User: Which surface of the target, an Actinomyces tetratricopeptide repeat protein, does this minibinder cover?

Target: GDMDQAQHMYQQAIEANPNDAIILGNYAQILFAKSDDKKAISLAEKAISLASDDEKPLLAECHFYLFAHSPKHRKESGRALKTLLGDGATTGNWPFEMNLERLRREEDPRLNLLEAAARTLGDGNTSQLDAFKEWRDL

Starting binder: MEEKKKILEELYEIAEKLLEIFPESEQAEALKKLIENKEDFDLDELIEKIFVIFIKYFSEYRRKMGGGIFLYKSFQKLMERYSQ

Backbone model:
């Protein structure tokens, strides 16, 4: 009853398409939600390195995961995410709820900022982030 | 067993919609053939093969159409149910 079956199925998809940045980023999201952060960071970094400049939604998602879940990447991915959002990148209906649920469970003090970032990825309204000092200081 | 049959039925609904909205996917032929030959597989094998096809199908859709898709959320929830 854990996520081992999902990991197995993603591994099969990756074996068939090892350089598909979208599959790598989607797998990274799942691993971040399950707190397998070391592996998730590696996958998100690979997805970012493989993504073309035209794949801005994927880049925004991967930088969001790193901004939310990786203290090491917080400033770099935060700045990348801020630039992408400022340039109008959006992720549409992409679901970030599994990542936000982790932050709620952990009582993460940055939850309100990260909820606002996820909403901005959906609606493009960057002004809702201006209230957060961490965001302004990026 | 009964929960897995419900999951499979919901996977078929997603498959039908994917084939309708994005029939040009490289995964479309494989998905059709898998469903046509469903009796060759036990229930777990069939479900897992459909999930792997969906992972690739949704990746192609997203790359080509540029946006999120509401069906992806349904797919994620089914994968969570199956993995419990």
């Amino acid at each position: 009853g854990d996520m081992d079956q999902a990991q197995h199925m993603y591994q099969q998809a990756i074996e068939a398409n090892p350089n598909d940045a979208i599959i790598l980023g989607n797998y990274a999201q799942i691993l971040f939600a399950k707190s397998d952060d070391k592996k998730a960071i590696s996958l998100a970094e690979k997805a970012i390195s493989l993504a073309s400049d035209d794949e801005k939604p994927l880049l925004a998602e991967c930088h969001f995961y790193l901004f939310a879940h990786s203290p090491k990447h917080r400033k770099e991915s935060g700045r990348a995410l801020k630039t992408l959002l400022g340039d109008g990148a959006t992720t549409g209906n992409w679901p970030f709820e599994m990542n936000l649920e982790r932050l709620r469970r952990e009582e993460d003090p940055r939850l309100n900022l990260l909820e606002a970032a996820a909403r901005t990825l959906g609606d493009g309204n960057t002004s809702q982030l201006d209230a957060f000092k961490e965001w302004r200081d990026l | 067993m009964e929960e897995k049959k419900k999951i499979l039925e919901e996977l078929y609904e997603i498959a039908e919609k994917l084939l309708e909205i994005f029939p040009e996917s490289e995964q479309a032929e494989a998905l059709k053939k898998l469903i046509e030959n469903k009796e060759d597989f036990d229930l777990d094998e069939l479900i897992e093969k459909i999930f792997v096809i969906f992972i690739k199908y949704f990746s192609e859709y997203r790359r080509k159409m540029g946006g999120g898709i509401f069906l992806y959320k349904s797919f994620q929830k089914l994968m969570e149910r199956y993995s419990q």

Reply: Its third and fourth helices cover a largely nonpolar patch around target Ala6, Met9, Tyr10, Ala13, Ile22 and Ile23. They also reach the target's acidic Asp20, Glu55 and Glu61, and a loop containing Asn93, Trp94 and Pro95. All structures and outcomes here are computed predictions, so real binding may differ.

User: Does S83T make it a weaker binder?

Reply: Stronger, in fact, by prediction. Binder Ser83, ending helix 4, makes a backbone hydrogen bond with target Asp2. Threonine instead rests against Asp2 and Ala6, perhaps helped by its extra methyl group. Binder Tyr72 loses its hydrogen bond to target Tyr10, but S83T enters the working design.

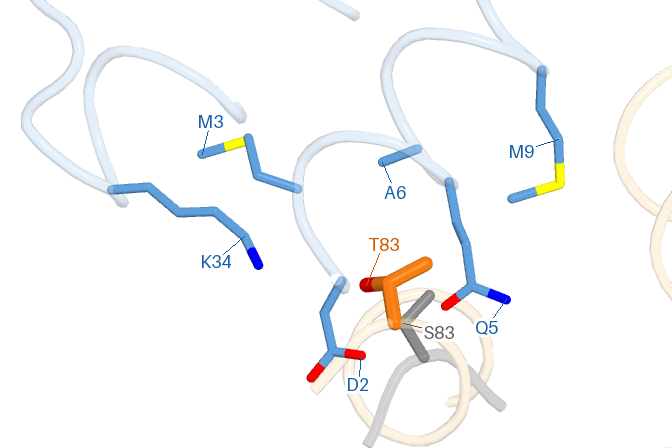
S83T near target Asp2 and Ala6, with the old side chain gray, the new one orange and target residues blue. In every panel, a dashed line is a polar contact in that particular model; the discussion ignores those that don't recur across predictions.

User: Would I69Y/Q84N lose grip on the target?

Reply: Yes, its predicted grip loosens greatly. Binder loop residues Ile69 and Gln84 only graze target Asn93 and Asp2, respectively. The variant cannot be placed reliably, and this step alone cannot separate the swaps.

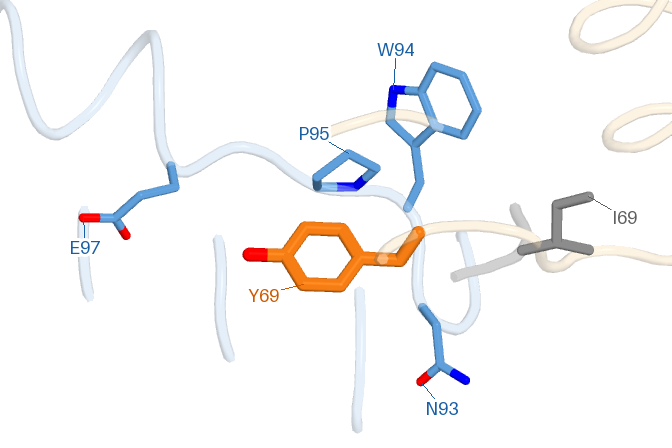
I69Y beside target Asn93, Trp94 and Pro95.

User: Is I69Y alone deleterious?

Reply: Yes, severely so in the prediction. Tyrosine finds no stable contact to replace isoleucine's light touch on target Asn93. Binder Arg62 and Gln76 lose hydrogen bonds to target Asn26 and Gln29, and binder Lys73 loses its salt bridge to target Glu97. The larger ring may unsettle the fit in this design.

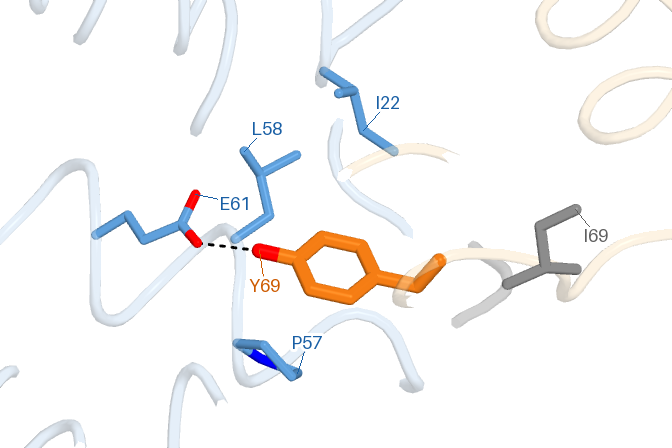
I69Y with the old binder laid onto the new pose, near target Ile22, Pro57, Leu58 and Glu61.

User: Should E48N/I69Y be avoided?

Reply: Here, yes: expected binding drops steeply. Binder Glu48, in helix 3, lies against target Met9 beforehand, but the variant has no trustworthy pose. Since I69Y alone is already costly here, the effect of shortening and neutralizing Glu48 is unclear.

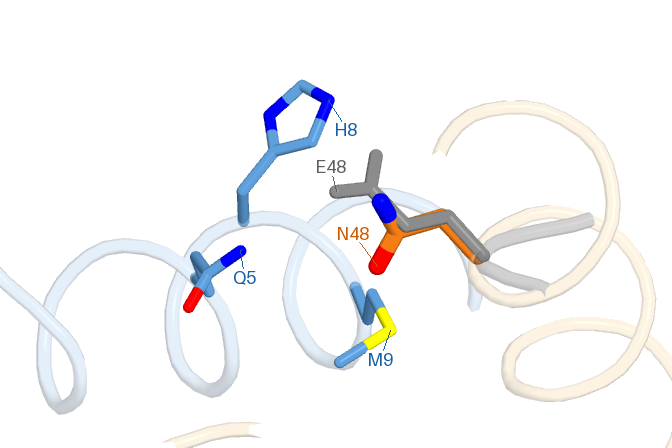
E48N laid onto the earlier design's pose, near target Gln5, His8 and Met9.

User: Does I55F push affinity up or down?

Reply: Far down, as modelled. Binder Ile55, in helix 3, nestles among target Met9, Tyr10, Ala13 and Ile23. With phenylalanine, no dependable arrangement emerges. The ring is suitably nonpolar, but probably too bulky for this space.

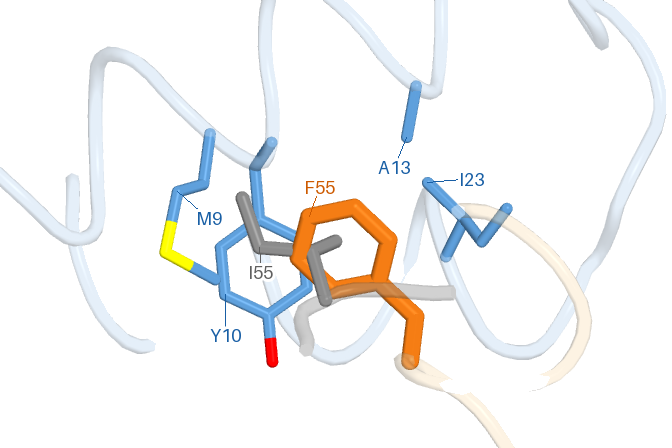
I55F among target Met9, Tyr10, Ala13 and Ile23.

User: Does R62L damage the interface?

Reply: Yes, predicted binding suffers. Binder Arg62, in helix 3, lies against target Ile22 and Trp94, hydrogen-bonds to Asn26 and pairs with Glu61. Uncharged leucine instead touches Asn93 and Trp94, with a backbone hydrogen bond to Asn93. The binder shifts: its Lys56 gains a salt bridge to target Asp20, while its Val52 and Ile55 leave target Met9.

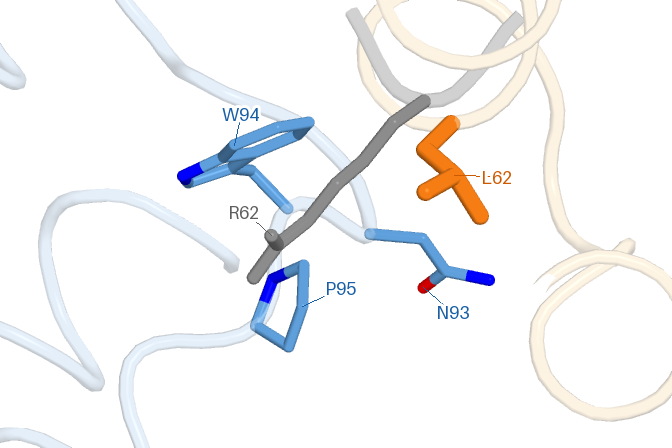
R62L with the old binder laid onto the new pose, beside target Asn93, Trp94 and Pro95.

User: Does R62V weaken the binder?

Reply: Yes, it is predicted to be much weaker. Valine makes the same loop contacts as leucine, and the binder again moves, its Val52 leaving target Met9 and Gln12, and its Ile55 leaving target Ala13. Arginine's long, charged side chain plausibly keeps helix 3 in register.

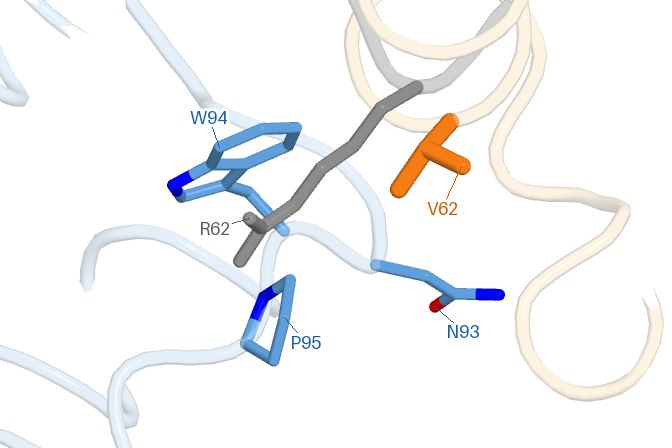
R62V with the old binder laid onto the new pose, beside target Asn93, Trp94 and Pro95.

User: Would K56F loosen the grip?

Reply: Yes, the computed grip loosens. Binder Lys56, in helix 3, touches target Ala13, and phenylalanine reaches Ala16 and Ile23 as well. However, binder Val52 loses contact with target Gln12, so the ring may gain its packing at a neighbor's expense.

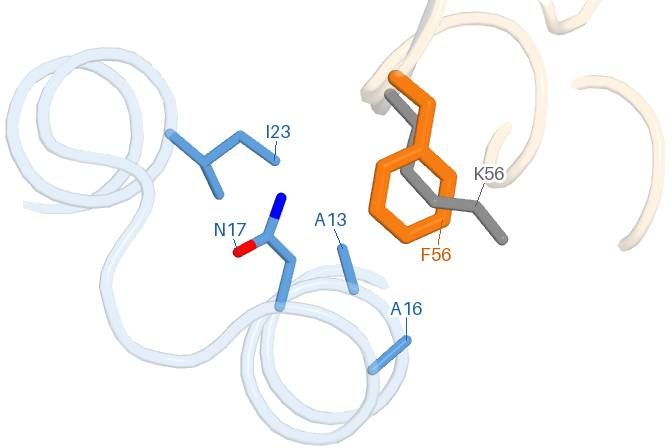
K56F near target Ala13, Ala16 and Ile23.

User: Is T83F deleterious to binding?

Reply: Yes, the predicted loss is large. Phenylalanine trades target Asp2 for Gln5 and Met9, keeping Ala6. Binder Tyr72 regains its bond to target Tyr10, but binder Val52, Lys73 and Gln76 lose their links to target Met9, Glu97 and Gln29, respectively. The ring may crowd this end of the interface.

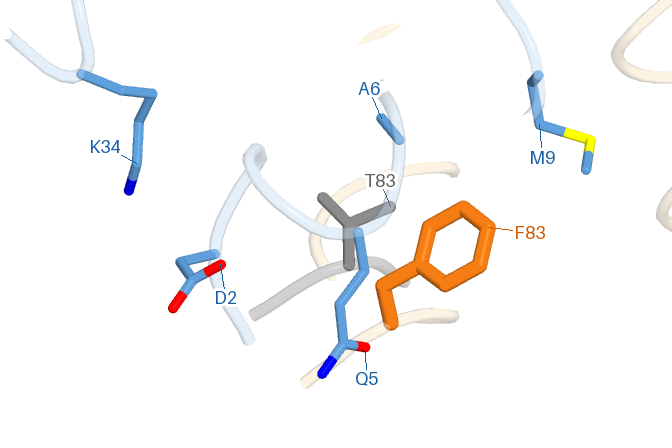
T83F near target Gln5, Ala6 and Met9.

User: Should F70D be avoided?

Reply: No, it boosts predicted binding. Binder Phe70, at the start of helix 4, leans on target Asn93, whereas aspartate hydrogen-bonds to it. A polar partner probably suits that asparagine better. Although binder Lys73 loses its salt bridge to target Glu97, F70D joins S83T in the working design.

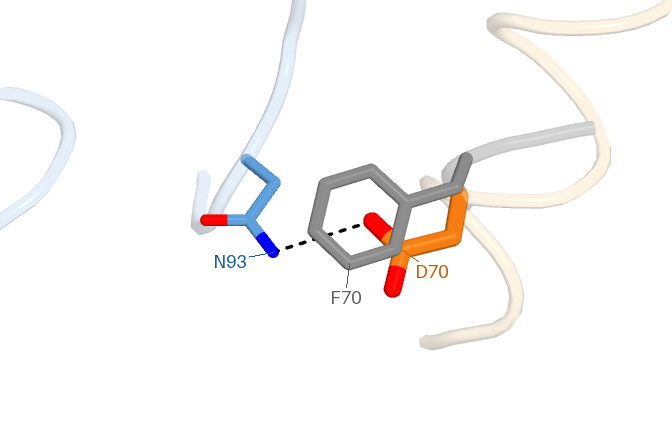
F70D beside target Asn93.

User: Does M79L move affinity up or down?

Reply: Neither direction, the prediction suggests. Binder Met79, in helix 4, touches target Met9, while leucine touches Tyr10, and binder Gln76 parts from target Met98. One nonpolar contact seems to substitute for another. The working design keeps methionine.

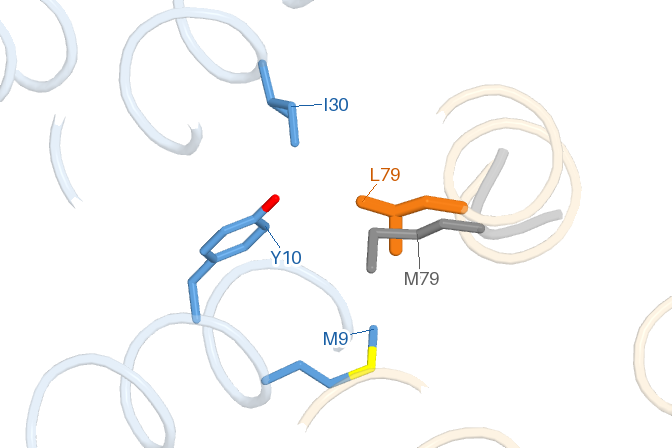
M79L near target Met9, Tyr10 and Ile30.

User: Does the reverse swap T83S damage the interface?

Reply: No, binding is expected to hold. Binder Thr83 now sits against target Gln5 and Ala6, while serine only brushes these and Asp2. Binder Lys56 also loses contact with target Ala13. Threonine's earlier advantage may depend on the surrounding design, but it stays.

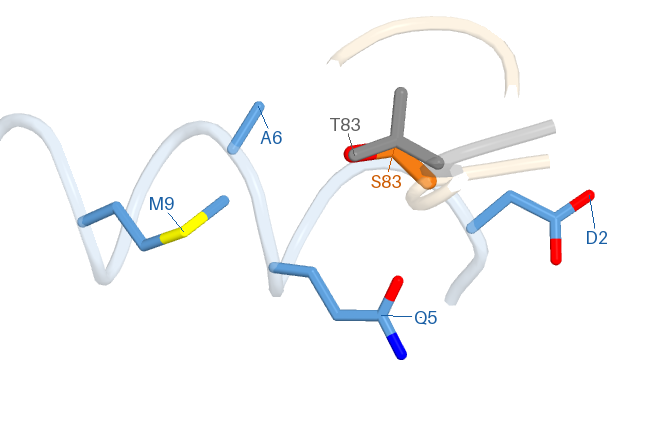
T83S near target Asp2, Gln5 and Ala6.

User: Does R62M make a weaker binder?

Reply: Yes, far weaker by prediction. Methionine is long and flexible, but cannot replace the salt bridge to target Glu61. Like leucine and valine, it settles against target Asn93 and Trp94 in a shifted pose. Binder Val52 and Ile55 come away from target Met9, suggesting that length without charge is insufficient.

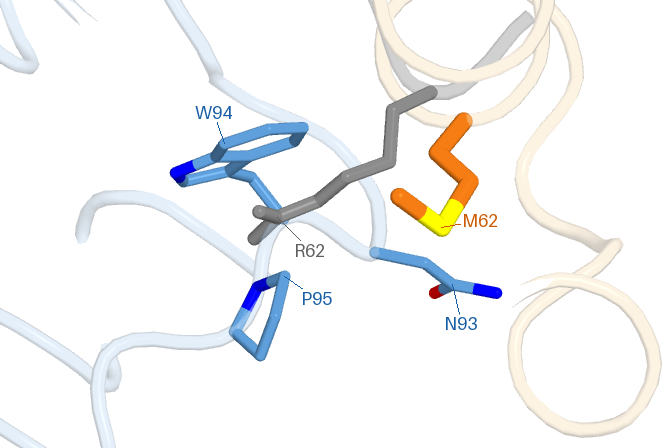
R62M with the old binder laid onto the new pose, beside target Asn93, Trp94 and Pro95.

User: Would T83N lose grip on the target?

Reply: Yes, its modelled grip loosens sharply. Asparagine keeps threonine's contacts with target Gln5 and Ala6, and even adds a hydrogen bond to the Ala6 backbone. The contacts do not explain this loss.

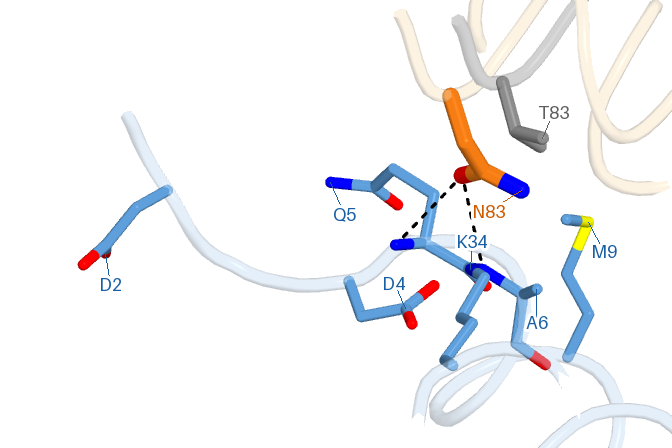
T83N near target Asp2, Gln5 and Ala6.

User: Is S59M deleterious?

Reply: Yes, it is predicted to be. Binder Ser59, in helix 3, hydrogen-bonds to target Asp20 and touches Ile22 and Ile23. Methionine extends to Asn26 and Trp94 but gives up that bond. Binder Tyr72 gains a hydrogen bond to target Asn26, yet binder Ile55 and Arg63 lose target Ile23 and Glu55, respectively. A small polar residue probably fits better.

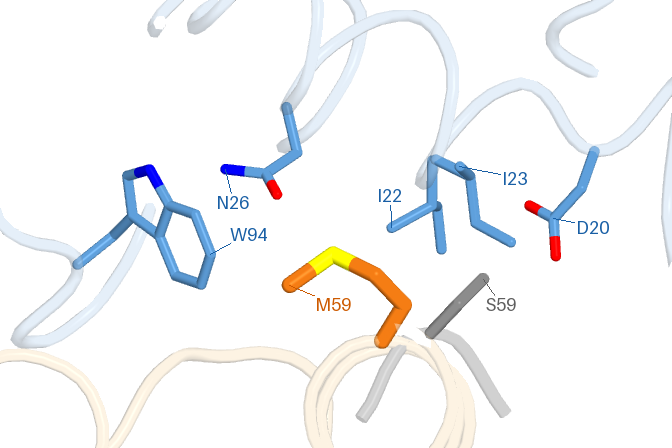
S59M among target Asp20, Ile22, Ile23, Asn26 and Trp94.

User: Should Y57L/I69Y be avoided?

Reply: No, predicted binding improves, and both swaps enter the working design. Binder position 57, in helix 3, makes no lasting target contact with either side chain. Binder Ile69 by now rests on target Asn93 and Trp94, and tyrosine keeps both contacts while adding a backbone hydrogen bond to Asn93. Y57L or the earlier F70D may help accommodate the ring, but neither swap in this step can be credited alone.

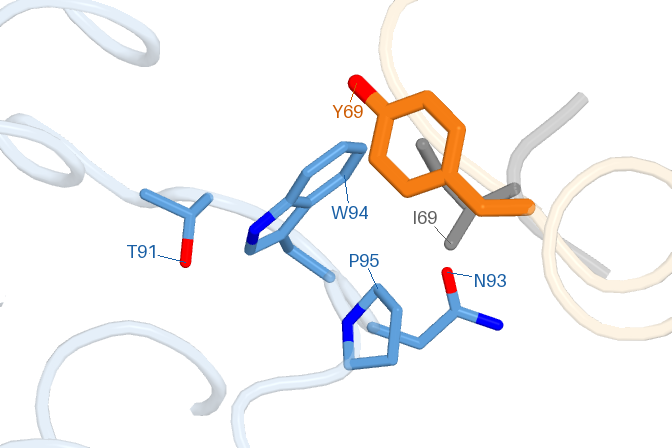
I69Y near target Thr91, Asn93, Trp94 and Pro95.

User: Which design is best overall?

Reply: Y57L/I69Y/F70D/S83T, which has a confidently modelled interface and is predicted to bind far better than the start.

Final binder: MEEKKKILEELYEIAEKLLEIFPESEQAEALKKLIENKEDFDLDELIEKIFVIFIKLFSEYRRKMGGGYDLYKSFQKLMERYTQ

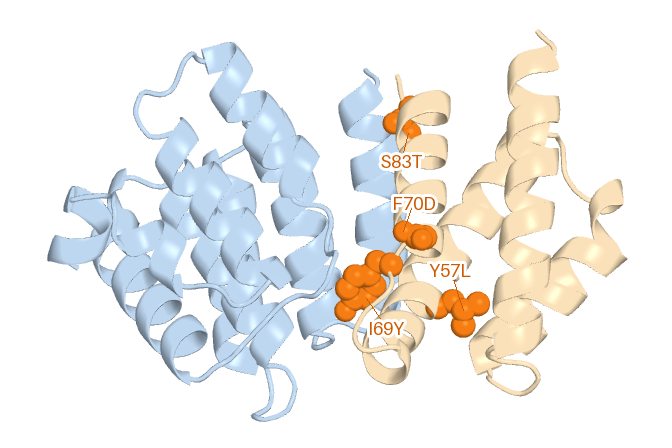
The final complex, with the target pale blue, the binder pale orange and the Y57L/I69Y/F70D/S83T side chains as orange spheres.

User: What does this target want from a binder?

Reply: The predictions favor nonpolar packing around target Met9 and Ala13, supplied by binder Phe51, Val52 and Ile55, with methionine or leucine at 79. The acidic patch favors polar and positive partners: binder Ser59 for target Asp20, binder Arg63 for target Asp20 and Glu55, and especially binder Arg62 for target Glu61.

At the target's Asn93 loop, they favor hydrogen bonding, with aspartate at binder position 70, while binder Tyr72 covers target Trp94 and Pro95. Binder Tyr69 is favored only in the design that also has Leu57 and Asp70. Binder position 83 suits a small hydroxyl side chain, threonine or serine.

On the binder, the predictions disfavor phenylalanine at 55, 56 or 83, asparagine at 83, methionine at 59, and nonpolar replacements for Arg62. Several of these add local contacts while others disappear, so each swap is best judged across the whole interface.